# Designing a minibinder against MoaE

The target is molybdenum cofactor biosynthesis protein MoaE from Nitrososphaerota.

Target sequence: MNPKLGYLTSEVIHLSKLIADPQNSAIGGTVIFLGTVRELNSENLKLSQLYYEAYETMAEEIFCDIEAETRRKWNIERLTAIHRIGSVNVGEVSVVIIVSSAHRKEAFDSCKYIIDNVKTRVPIWKMEISEAGKKWLGGTLILPTEK

Starting binder: DSDEELEMFLAVVKIAIMIAEEFNLTRNQFIKIYHLIQDHPEVMMEILEELGIDWRNADELTKEELRKILDGLKEALKERGVDFDSDQ

Modelled complex:
């Protein structure tokens, strides 16, 4: 029985702990992707936080599928994928992908494959929180009618 | 800024999940709903309003209410050219 796989976390991601990995002589390239919360969104609205909510059981299953697909397509020595859920402050890491392989091409190609498929396939919703109000899913905040 | 907007967001997500579980939606079917809500968050709230459902009562929704919400989501997808039941 495998221990619980943790593609999702409500805790702050500490990159230094993730990259402090034991030596593996088969690794010749490592690619790291960091998604960080920017102060200005695509509409230049100043953000204070993002809030992420996931369909956790399905999300974990799809992360597992993406990892399995990646390992079938490329010879991967190390694969770490972690996405935050809950409140994430400006400047914090919301998602980290770490891929190590014998050579750099596999690491770059696989890292891109992982993040692109996470963005399109994993059900993690995003709410933007700003001084002007809350916006969810990268769009306009929907407020109930005040009638 | 109140917590009400966050609570509404969480309720919308919860309702989508309740529908997926109640009707045993496939991953392909659920992902269509996921993207609909992500790209058009107003759709769920519009459906709830039309049905007279207060999002604050999400935990108490019946199977029949969930079915009506799902039907609304399917119609919203159809309006945007997405066939809920297709393999695509």
């Amino acid at each position: 029985m495998n221990p619980k796989l943790g593609y999702l976390t409500s805790e702050v991601i500490h990159l230094s702990k993730l990259i402090a990995d034991p030596q593996n002589s088969a690794i010749g390239g490592t690619v790291i992707f960091l998604g960080t919360v920017r102060e200005l969104n695509s509409e230049n609205l100043k953000l204070s936080q993002l809030y992420y909510e996931a369909y956790e059981t399905m999300a974990e299953e799809i992360f597992c599928d993406i990892e399995a697909e990646t390992r079938r397509k490329w010879n991967i020595e190390r694969l770490t994928a972690i996405h935050r859920i809950g409140s994430v402050n400006v400047g914090e890491v919301s998602v980290v992908i770490i891929v190590s392989s014998a050579h750099r091409k596999e690491a770059f190609d696989s890292c891109k494959y992982i993040i692109d498929n996470v963005k399109t396939r994993v059900p993690i919703w995003k709410m933007e929180i700003s001084e002007a109000g809350k916006k969810w899913l990268g769009g306009t905040l929907i407020l109930p009618t005040e009638k | 800024d109140s917590d009400e907007e966050l609570e509404m967001f969480l309720a919308v997500v919860k309702i989508a999940i309740m529908i997926a579980e109640e009707f045993n939606l496939t991953r392909n079917q659920f992902i269509k709903i996921y993207h609909l809500i992500q790209d058009h968050p107003e759709v769920m709230m519009e459906i709830l309003e039309e049905l007279g459902i207060d999002w604050r009562n999400a935990d108490e929704l019946t199977k029949e209410e969930l079915r009506k919400i799902l039907d609304g989501l399917k119609e919203a997808l159809k309006e945007r050219g997405v066939d809920f039941d297709s393999d695509q």

All structures and binding outcomes here are computed predictions, not measurements.

## Phe9→Trp + Gln38→Tyr

Phe9, on the binder's first helix, nestles among target Tyr51, Glu53, Trp125, Lys126, Met127 and Trp136. Gln38, on the second, grazes target Ile124 and Trp125. This variant will presumably bind far more weakly than the starting design. No reliable complex emerges, perhaps because tryptophan overfills the phenylalanine's site.

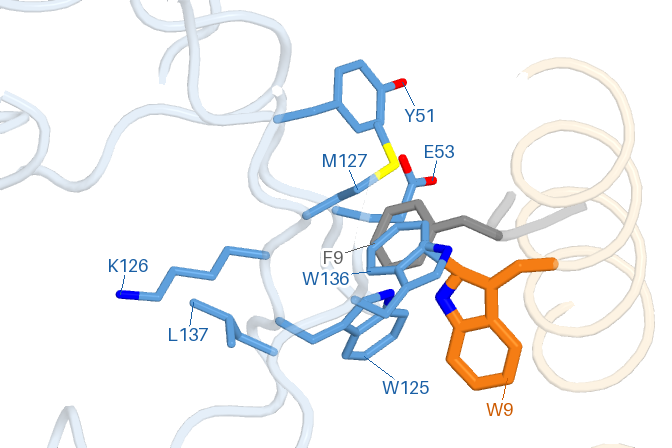
Phe9→Trp near Tyr51, Trp125 and Trp136, with the old side chain gray, the new one orange and target residues blue. Dashes in these pictures mark polar contacts in a single prediction; the text follows the consensus of the predictions, so the two can differ.

## Leu10→Lys + Tyr34→Phe

Leu10 rests against target Tyr51 and Glu53. Tyr34, on the second helix, lies against target Pro123, Ile124 and Trp125 and hydrogen-bonds to Ile124's backbone. The modelled interface binds about the same, so the starting design stays. Lys10 touches only Tyr51, while Phe34 keeps the packing without the hydrogen bond, suggesting that bond is dispensable here.

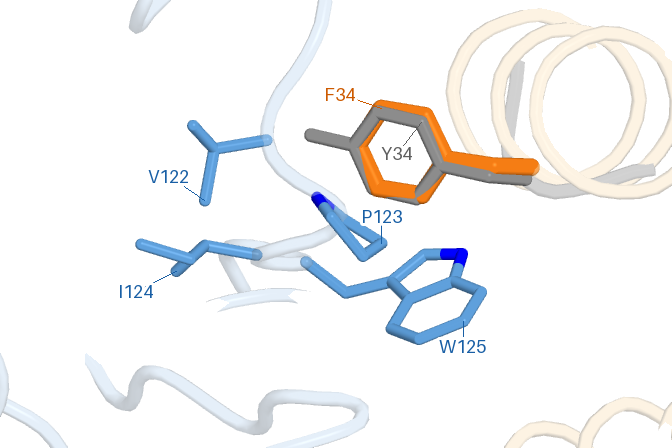
Tyr34→Phe beside target Pro123, Ile124 and Trp125.

## Glu5→Ala + Ala16→Thr

On the first helix, Glu5 leans on target Lys134, and Ala16 has no lasting contact. Predicted association is favored over the starting design, making this the current lead. Ala5 touches Lys134 and Ile142, and Thr16 reaches target Trp125, although binder Ala20 slips from target Tyr55. Threonine may fill space that alanine left empty, but either change could be responsible.

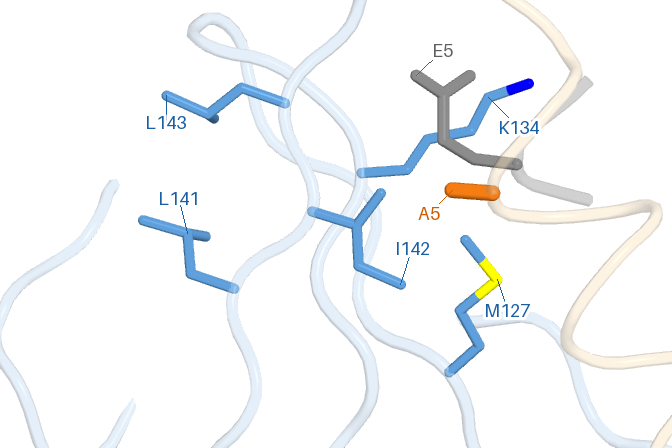
Glu5→Ala near target Lys134 and Ile142.

## Ala5→Glu + Arg27→Gln

Ala5 touches target Lys134 and Ile142. Arg27, on the second helix, forms salt bridges with target Glu61 and Asp65 and contacts Ile62. The variant shows essentially unchanged predicted binding, and the current lead stands. Glu5 now meets target Met127, Lys135 and Trp136, hydrogen-bonding to the backbones of Trp136 and Leu137. Gln27 lies against Met58 and Ile62 without salt bridges, so gains and losses may cancel.

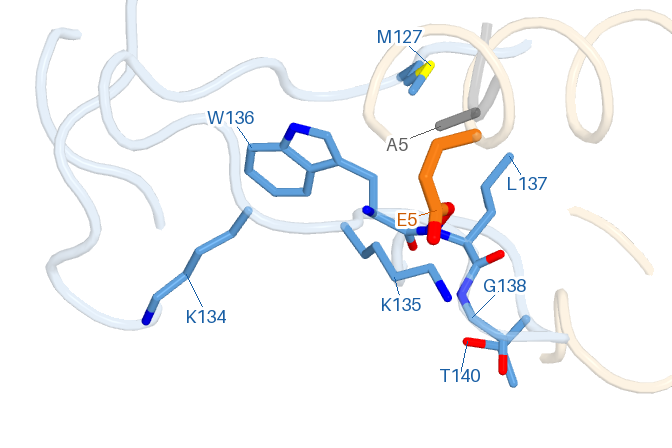
Ala5→Glu near target Met127, Lys135, Trp136 and Leu137.

## Val13→Trp + Glu21→Lys

On the first helix, Val13 contacts target Glu53 and Trp125, while Glu21 touches and hydrogen-bonds to target Tyr55. The expected effect on affinity is strongly detrimental, and no trustworthy pose results. Tryptophan may be too big for valine's space, though the charge reversal could also matter.

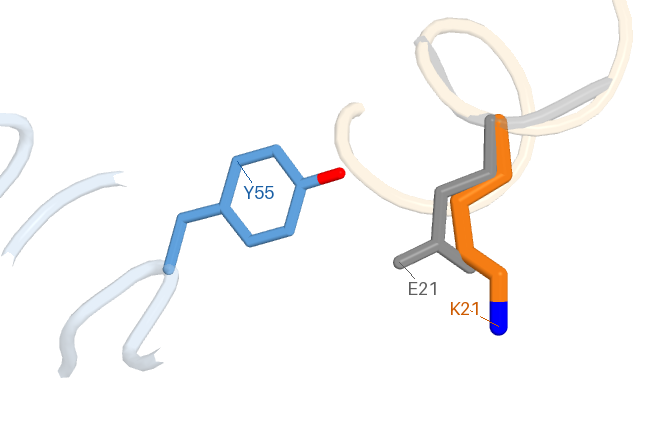
Glu21→Lys near target Tyr55, overlaid on the earlier design's pose.

## Phe9→Trp + Ala20→Met

Phe9 occupies its site by target Tyr51, Trp125 and Trp136, and Ala20, farther along the helix, skims target Tyr55. With both changes, the binder is predicted to underperform the current lead badly. Trp9 keeps the old neighbors and adds Tyr52, and Met20 reaches Tyr55 and Met58. Extra contact need not mean better fit: both Trp9 variants suffer, which suggests crowding.

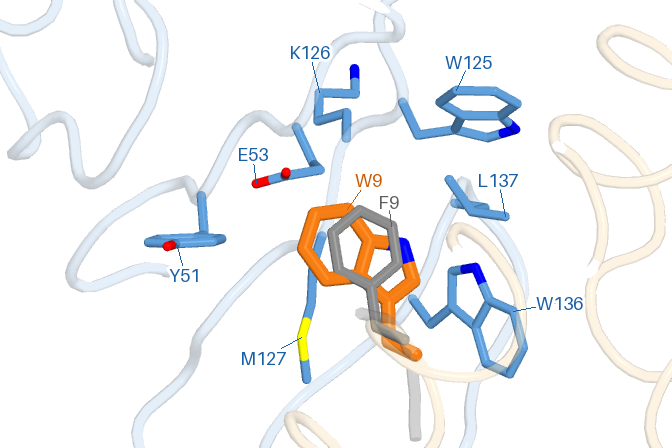
Phe9→Trp among target Tyr51, Trp125, Met127 and Trp136.

## Ala5→Ile + Leu10→Phe

Ala5 sits against target Lys134 and Ile142, and Leu10 against target Glu53. This variant will presumably bind much more weakly than the current lead. Ile5 only brushes Met127 and Lys134, Phe10 stays on Glu53, and binder Phe9 loses target Tyr51 and Lys126. The added bulk may shift the first helix.

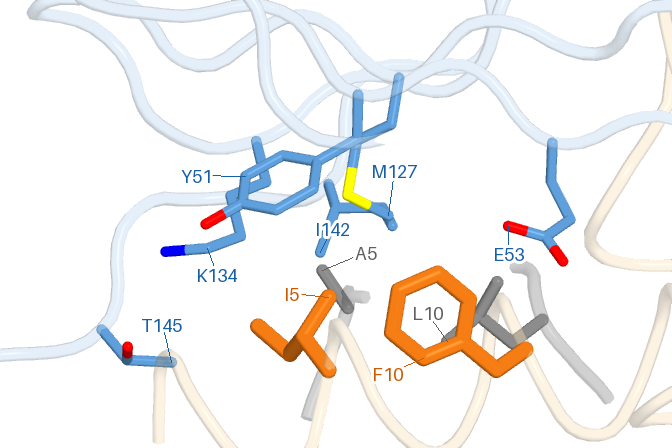
Ala5→Ile + Leu10→Phe near target Glu53, Met127 and Lys134.

## Met8→Ile + Glu21→Asp

Met8, on the first helix, grazes target Ile142, and Glu21 both touches and hydrogen-bonds to target Tyr55. The modelled interface binds worse. Ile8 brushes target Leu141, while Asp21 keeps the hydrogen bond but loses the packing. Aspartate's shorter reach, or its poorer helix propensity, may contribute.

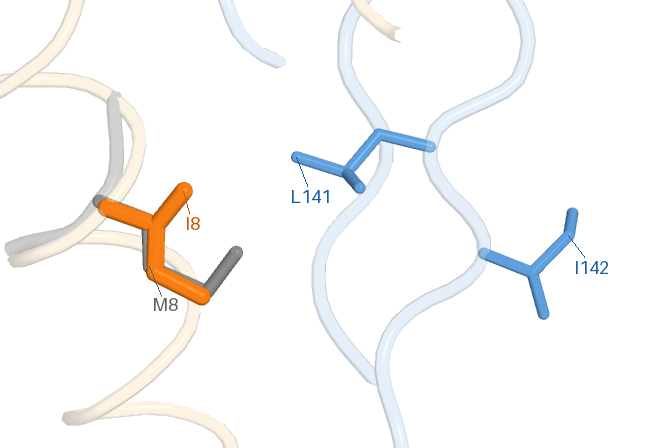
Met8→Ile near target Leu141 and Ile142.

## Ala5→Val + Phe9→Leu

Ala5 contacts target Lys134 and Ile142, and Phe9 spans the patch from target Tyr51 to Trp136. Predicted association is disfavored relative to the current lead. Val5 retains only Lys134 and Leu9 only Met127. Binder Leu10 gains target Tyr51, but binder Val12 loses Trp136. Leucine probably cannot cover the surface that a flat ring does.

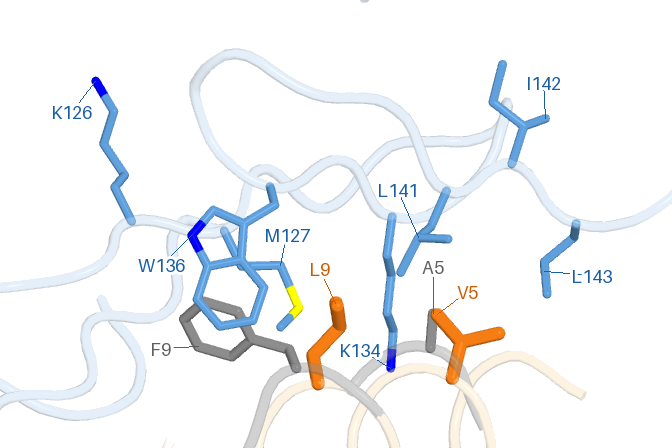
Phe9→Leu + Ala5→Val near target Met127, Lys134 and Trp136.

## Leu6→Trp + Asp39→His

Leu6, on the first helix, lies against target Tyr51 and Met127. Asp39, on the second, hardly reaches target Gly138. The variant shows sharply reduced predicted binding, with no dependable pose. An oversized ring at position 6 is the likelier cause, since Asp39 has little contact to lose.

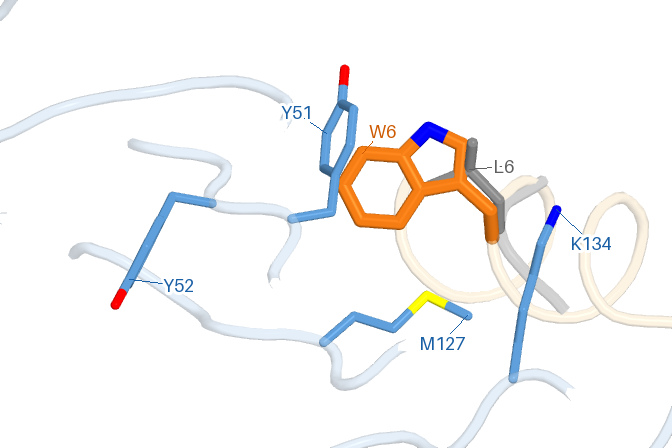
Leu6→Trp near target Tyr51 and Met127, overlaid on the earlier design's pose.

## Ser2→Arg + Leu6→Tyr

Ser2, near the binder's N-terminus, makes a backbone hydrogen bond with target Lys134, and Leu6 contacts target Tyr51 and Met127. The expected effect on affinity is very unfavorable. Arg2 keeps its bond but brings positive charge close to Lys134. Tyr6 retains both neighbors and hydrogen-bonds to Tyr51. Repulsion, ring bulk or both may outweigh that new bond.

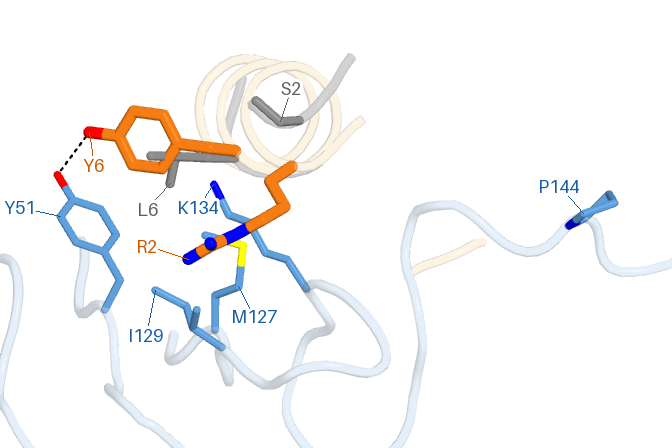
Leu6→Tyr + Ser2→Arg near target Tyr51, Met127 and Lys134.

## Phe9→Leu + Asp39→Ser

Phe9 is surrounded by the target's aromatic patch, while Asp39 skims target Gly138. With these changes, the binder is predicted to underperform the current lead. Leu9 holds Trp125, Met127 and Trp136 but loses Tyr51, Glu53 and Lys126. Ser39 makes no stable contact, and binder Thr16 leaves Trp125. Again, leucine appears to underfill the site.

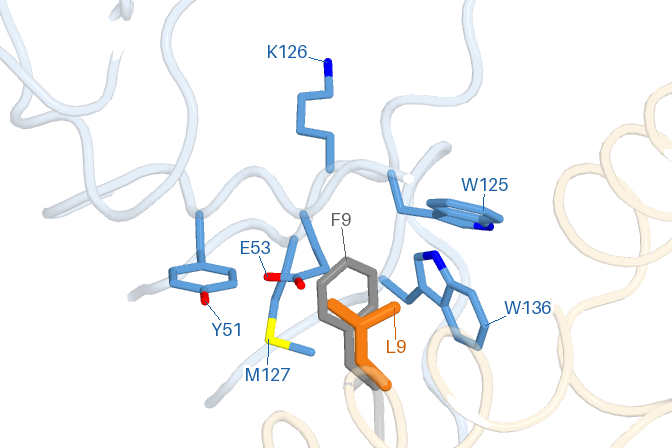
Phe9→Leu among target Tyr51, Trp125, Met127 and Trp136.

## Leu6→Lys + Ile37→Thr

Leu6 rests on target Tyr51 and Met127, and Ile37, on the second helix, lightly touches target Trp125 and Trp136. This variant will presumably bind far more weakly than the current lead, and it finds no convincing pose. Both changes put polar groups beside largely nonpolar surfaces, a plausible penalty.

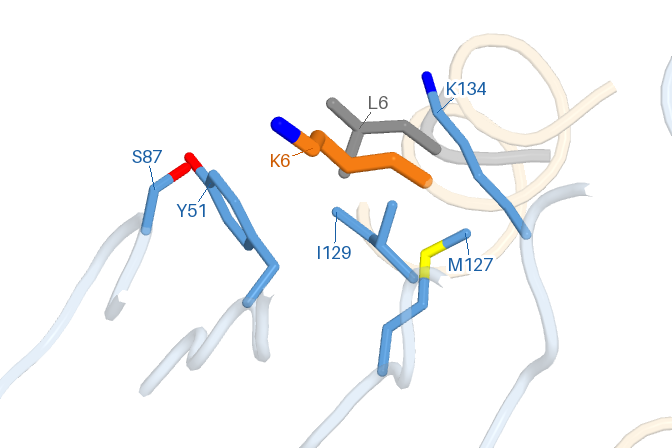
Leu6→Lys near target Tyr51 and Met127, overlaid on the earlier design's pose.

## Tyr34→Val + Asp39→Ser

Tyr34 covers target Pro123, Ile124 and Trp125 and hydrogen-bonds to Ile124's backbone, while Asp39 grazes target Gly138. The modelled interface binds much worse. Val34 keeps Pro123 and Trp125 but loses Ile124 entirely, and Ser39 still grazes Gly138. Since phenylalanine was tolerated without the hydrogen bond, valine's short reach seems the likelier problem.

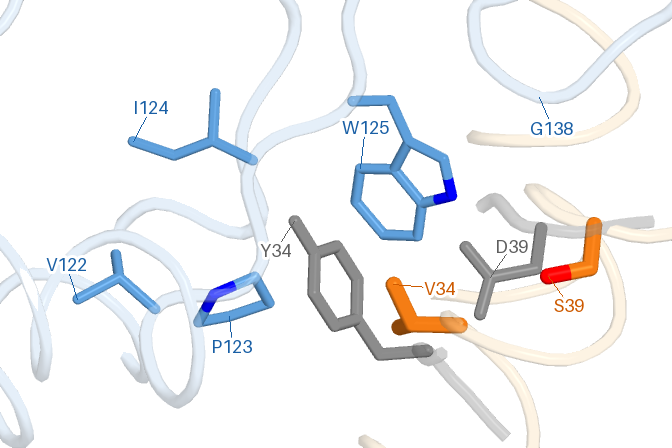
Tyr34→Val + Asp39→Ser near target Pro123, Ile124, Trp125 and Gly138.

## Asp3→Gln + Leu10→Met

Early in the first helix, Asp3 brushes target Lys134, and Leu10 contacts target Glu53. Predicted association is less favorable than for the current lead. Gln3 still brushes Lys134, Met10 trades Glu53 for Tyr51, and binder Ile31 gains target Pro123. These contacts explain little, though removing a negative charge near Lys134 may hurt.

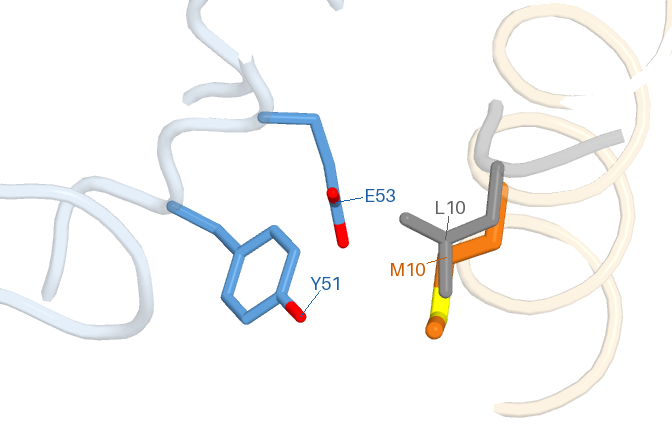
Leu10→Met beside target Tyr51 and Glu53.

## Phe9→Glu + His35→Thr

Phe9 fills its site around target Trp125, Met127 and Trp136. His35, on the second helix, touches target Thr120 and hydrogen-bonds to its backbone. The variant shows greatly reduced predicted binding and yields no credible complex. A carboxylate probably suits this greasy site poorly, especially beside target Glu53, and threonine may fall short of Thr120.

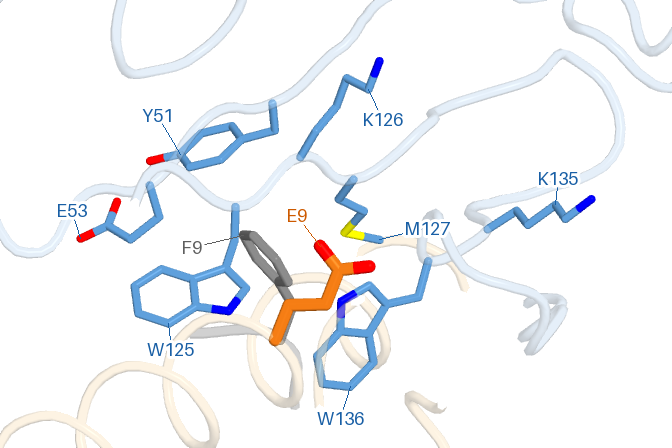
Phe9→Glu near target Glu53, Trp125 and Trp136, overlaid on the earlier design's pose.

## Glu21→Asp + Arg27→Ile

Glu21 touches and hydrogen-bonds to target Tyr55, while Arg27 pairs with target Glu61 and Asp65 and contacts Ile62. The expected effect on affinity is severely detrimental. Asp21 keeps only the hydrogen bond, and Ile27 meets Met58, Glu61 and Ile62 without salt bridges. The Gln27 variant lost those bridges without a net penalty, so a nonpolar group against the acids may be the issue, compounded by Asp21.

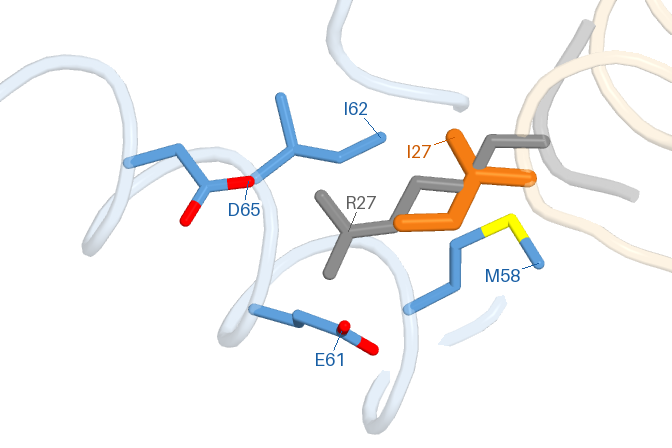
Arg27→Ile near target Met58, Glu61, Ile62 and Asp65.

## Ala5→Leu + Leu10→Phe

Ala5 touches target Lys134 and Ile142, and Leu10 touches target Glu53. With this pair, the binder is predicted to fall behind the current lead. Leu5 meets Lys134 and Leu143, and Phe10 meets Tyr51 and Glu53. Binder Ala20 and Gln38 gain target Tyr55 and Leu137, respectively, but Phe9 loses Tyr51 and Glu21 its hydrogen bond. Both Phe10 variants separate Phe9 from Tyr51, suggesting the rings compete.

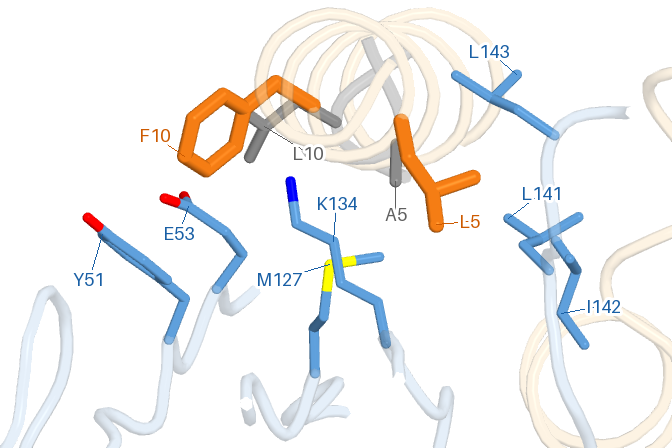
Ala5→Leu + Leu10→Phe near target Tyr51, Glu53, Lys134 and Leu143.

## Phe30→Val + Tyr34→Lys

On the second helix, Phe30 contacts target Tyr55, Met58, Pro123 and Trp125. Tyr34 lies against target Pro123, Ile124 and Trp125, hydrogen-bonding to Ile124's backbone. This variant will presumably bind far more strongly than the current lead, and it takes over.

Val30 keeps Tyr55 and Met58, while Lys34 retains the backbone bond and lies along Trp125. Binder Ala20 and Ile37 settle onto Tyr55 and Trp125, respectively, although Glu21 loses its hydrogen bond. Removing two bulky rings may let the helices sit closer, with lysine still long enough to reach Ile124. Neither change was tested alone.

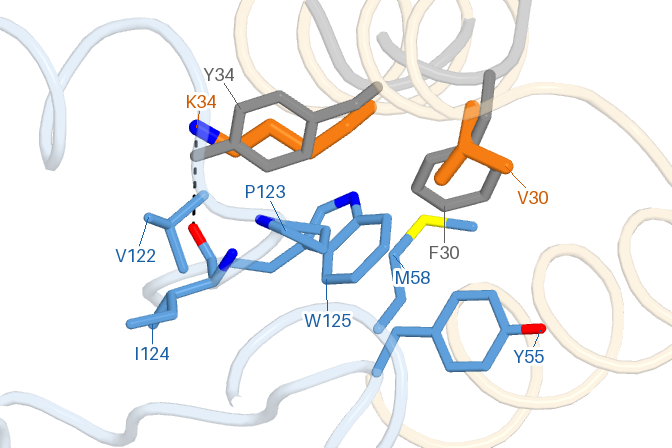
Tyr34→Lys + Phe30→Val near target Tyr55, Met58, Ile124 and Trp125.

## What this target wants from a binder

The best design carries Glu5→Ala + Ala16→Thr + Phe30→Val + Tyr34→Lys. It has a confidently modelled interface and is predicted to bind far better than the start.

Final binder: DSDEALEMFLAVVKITIMIAEEFNLTRNQVIKIKHLIQDHPEVMMEILEELGIDWRNADELTKEELRKILDGLKEALKERGVDFDSDQ

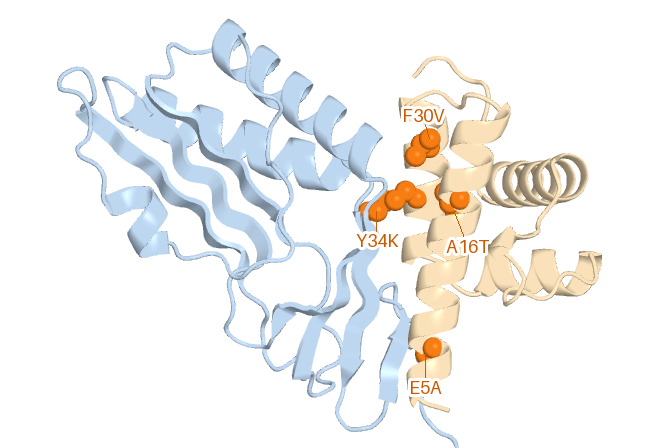
The final complex, with the target pale blue, the binder pale orange and side chains that differ from the start as orange spheres.

On the binder's first helix, the predictions favor Phe9 in the patch formed by target Tyr51, Trp125, Met127 and Trp136, with Leu6 beside it. Every variant replacing either fares worse, though always alongside another change. Modest side chains complete this face: Ala5 against target Lys134, Val12 on Trp136, Val13 and Thr16 on Trp125, and Ile17 and Ala20 on Tyr55. Binder Asp3 forms a salt bridge with Lys134.

On the second helix, the predictions favor compact Val30 together with long, slender Lys34, which reaches the backbone of target Ile124. Binder His35 and Gln38 also hydrogen-bond to target backbone, at Thr120 and Lys126, while Ile37 rests on Trp125. Position 27 appears to suit a polar side chain, with arginine pairing with target Glu61 and Asp65.

The predictions argue against large rings at binder positions 6, 10 and 13, larger hydrophobic residues at 5, and charges at 6 or 9. Variants with tryptophan or leucine at 9, aspartate at 21, valine at 34 or added positive charge near target Lys134 also fare poorly. Because the changes came in pairs, these individual preferences remain inferences.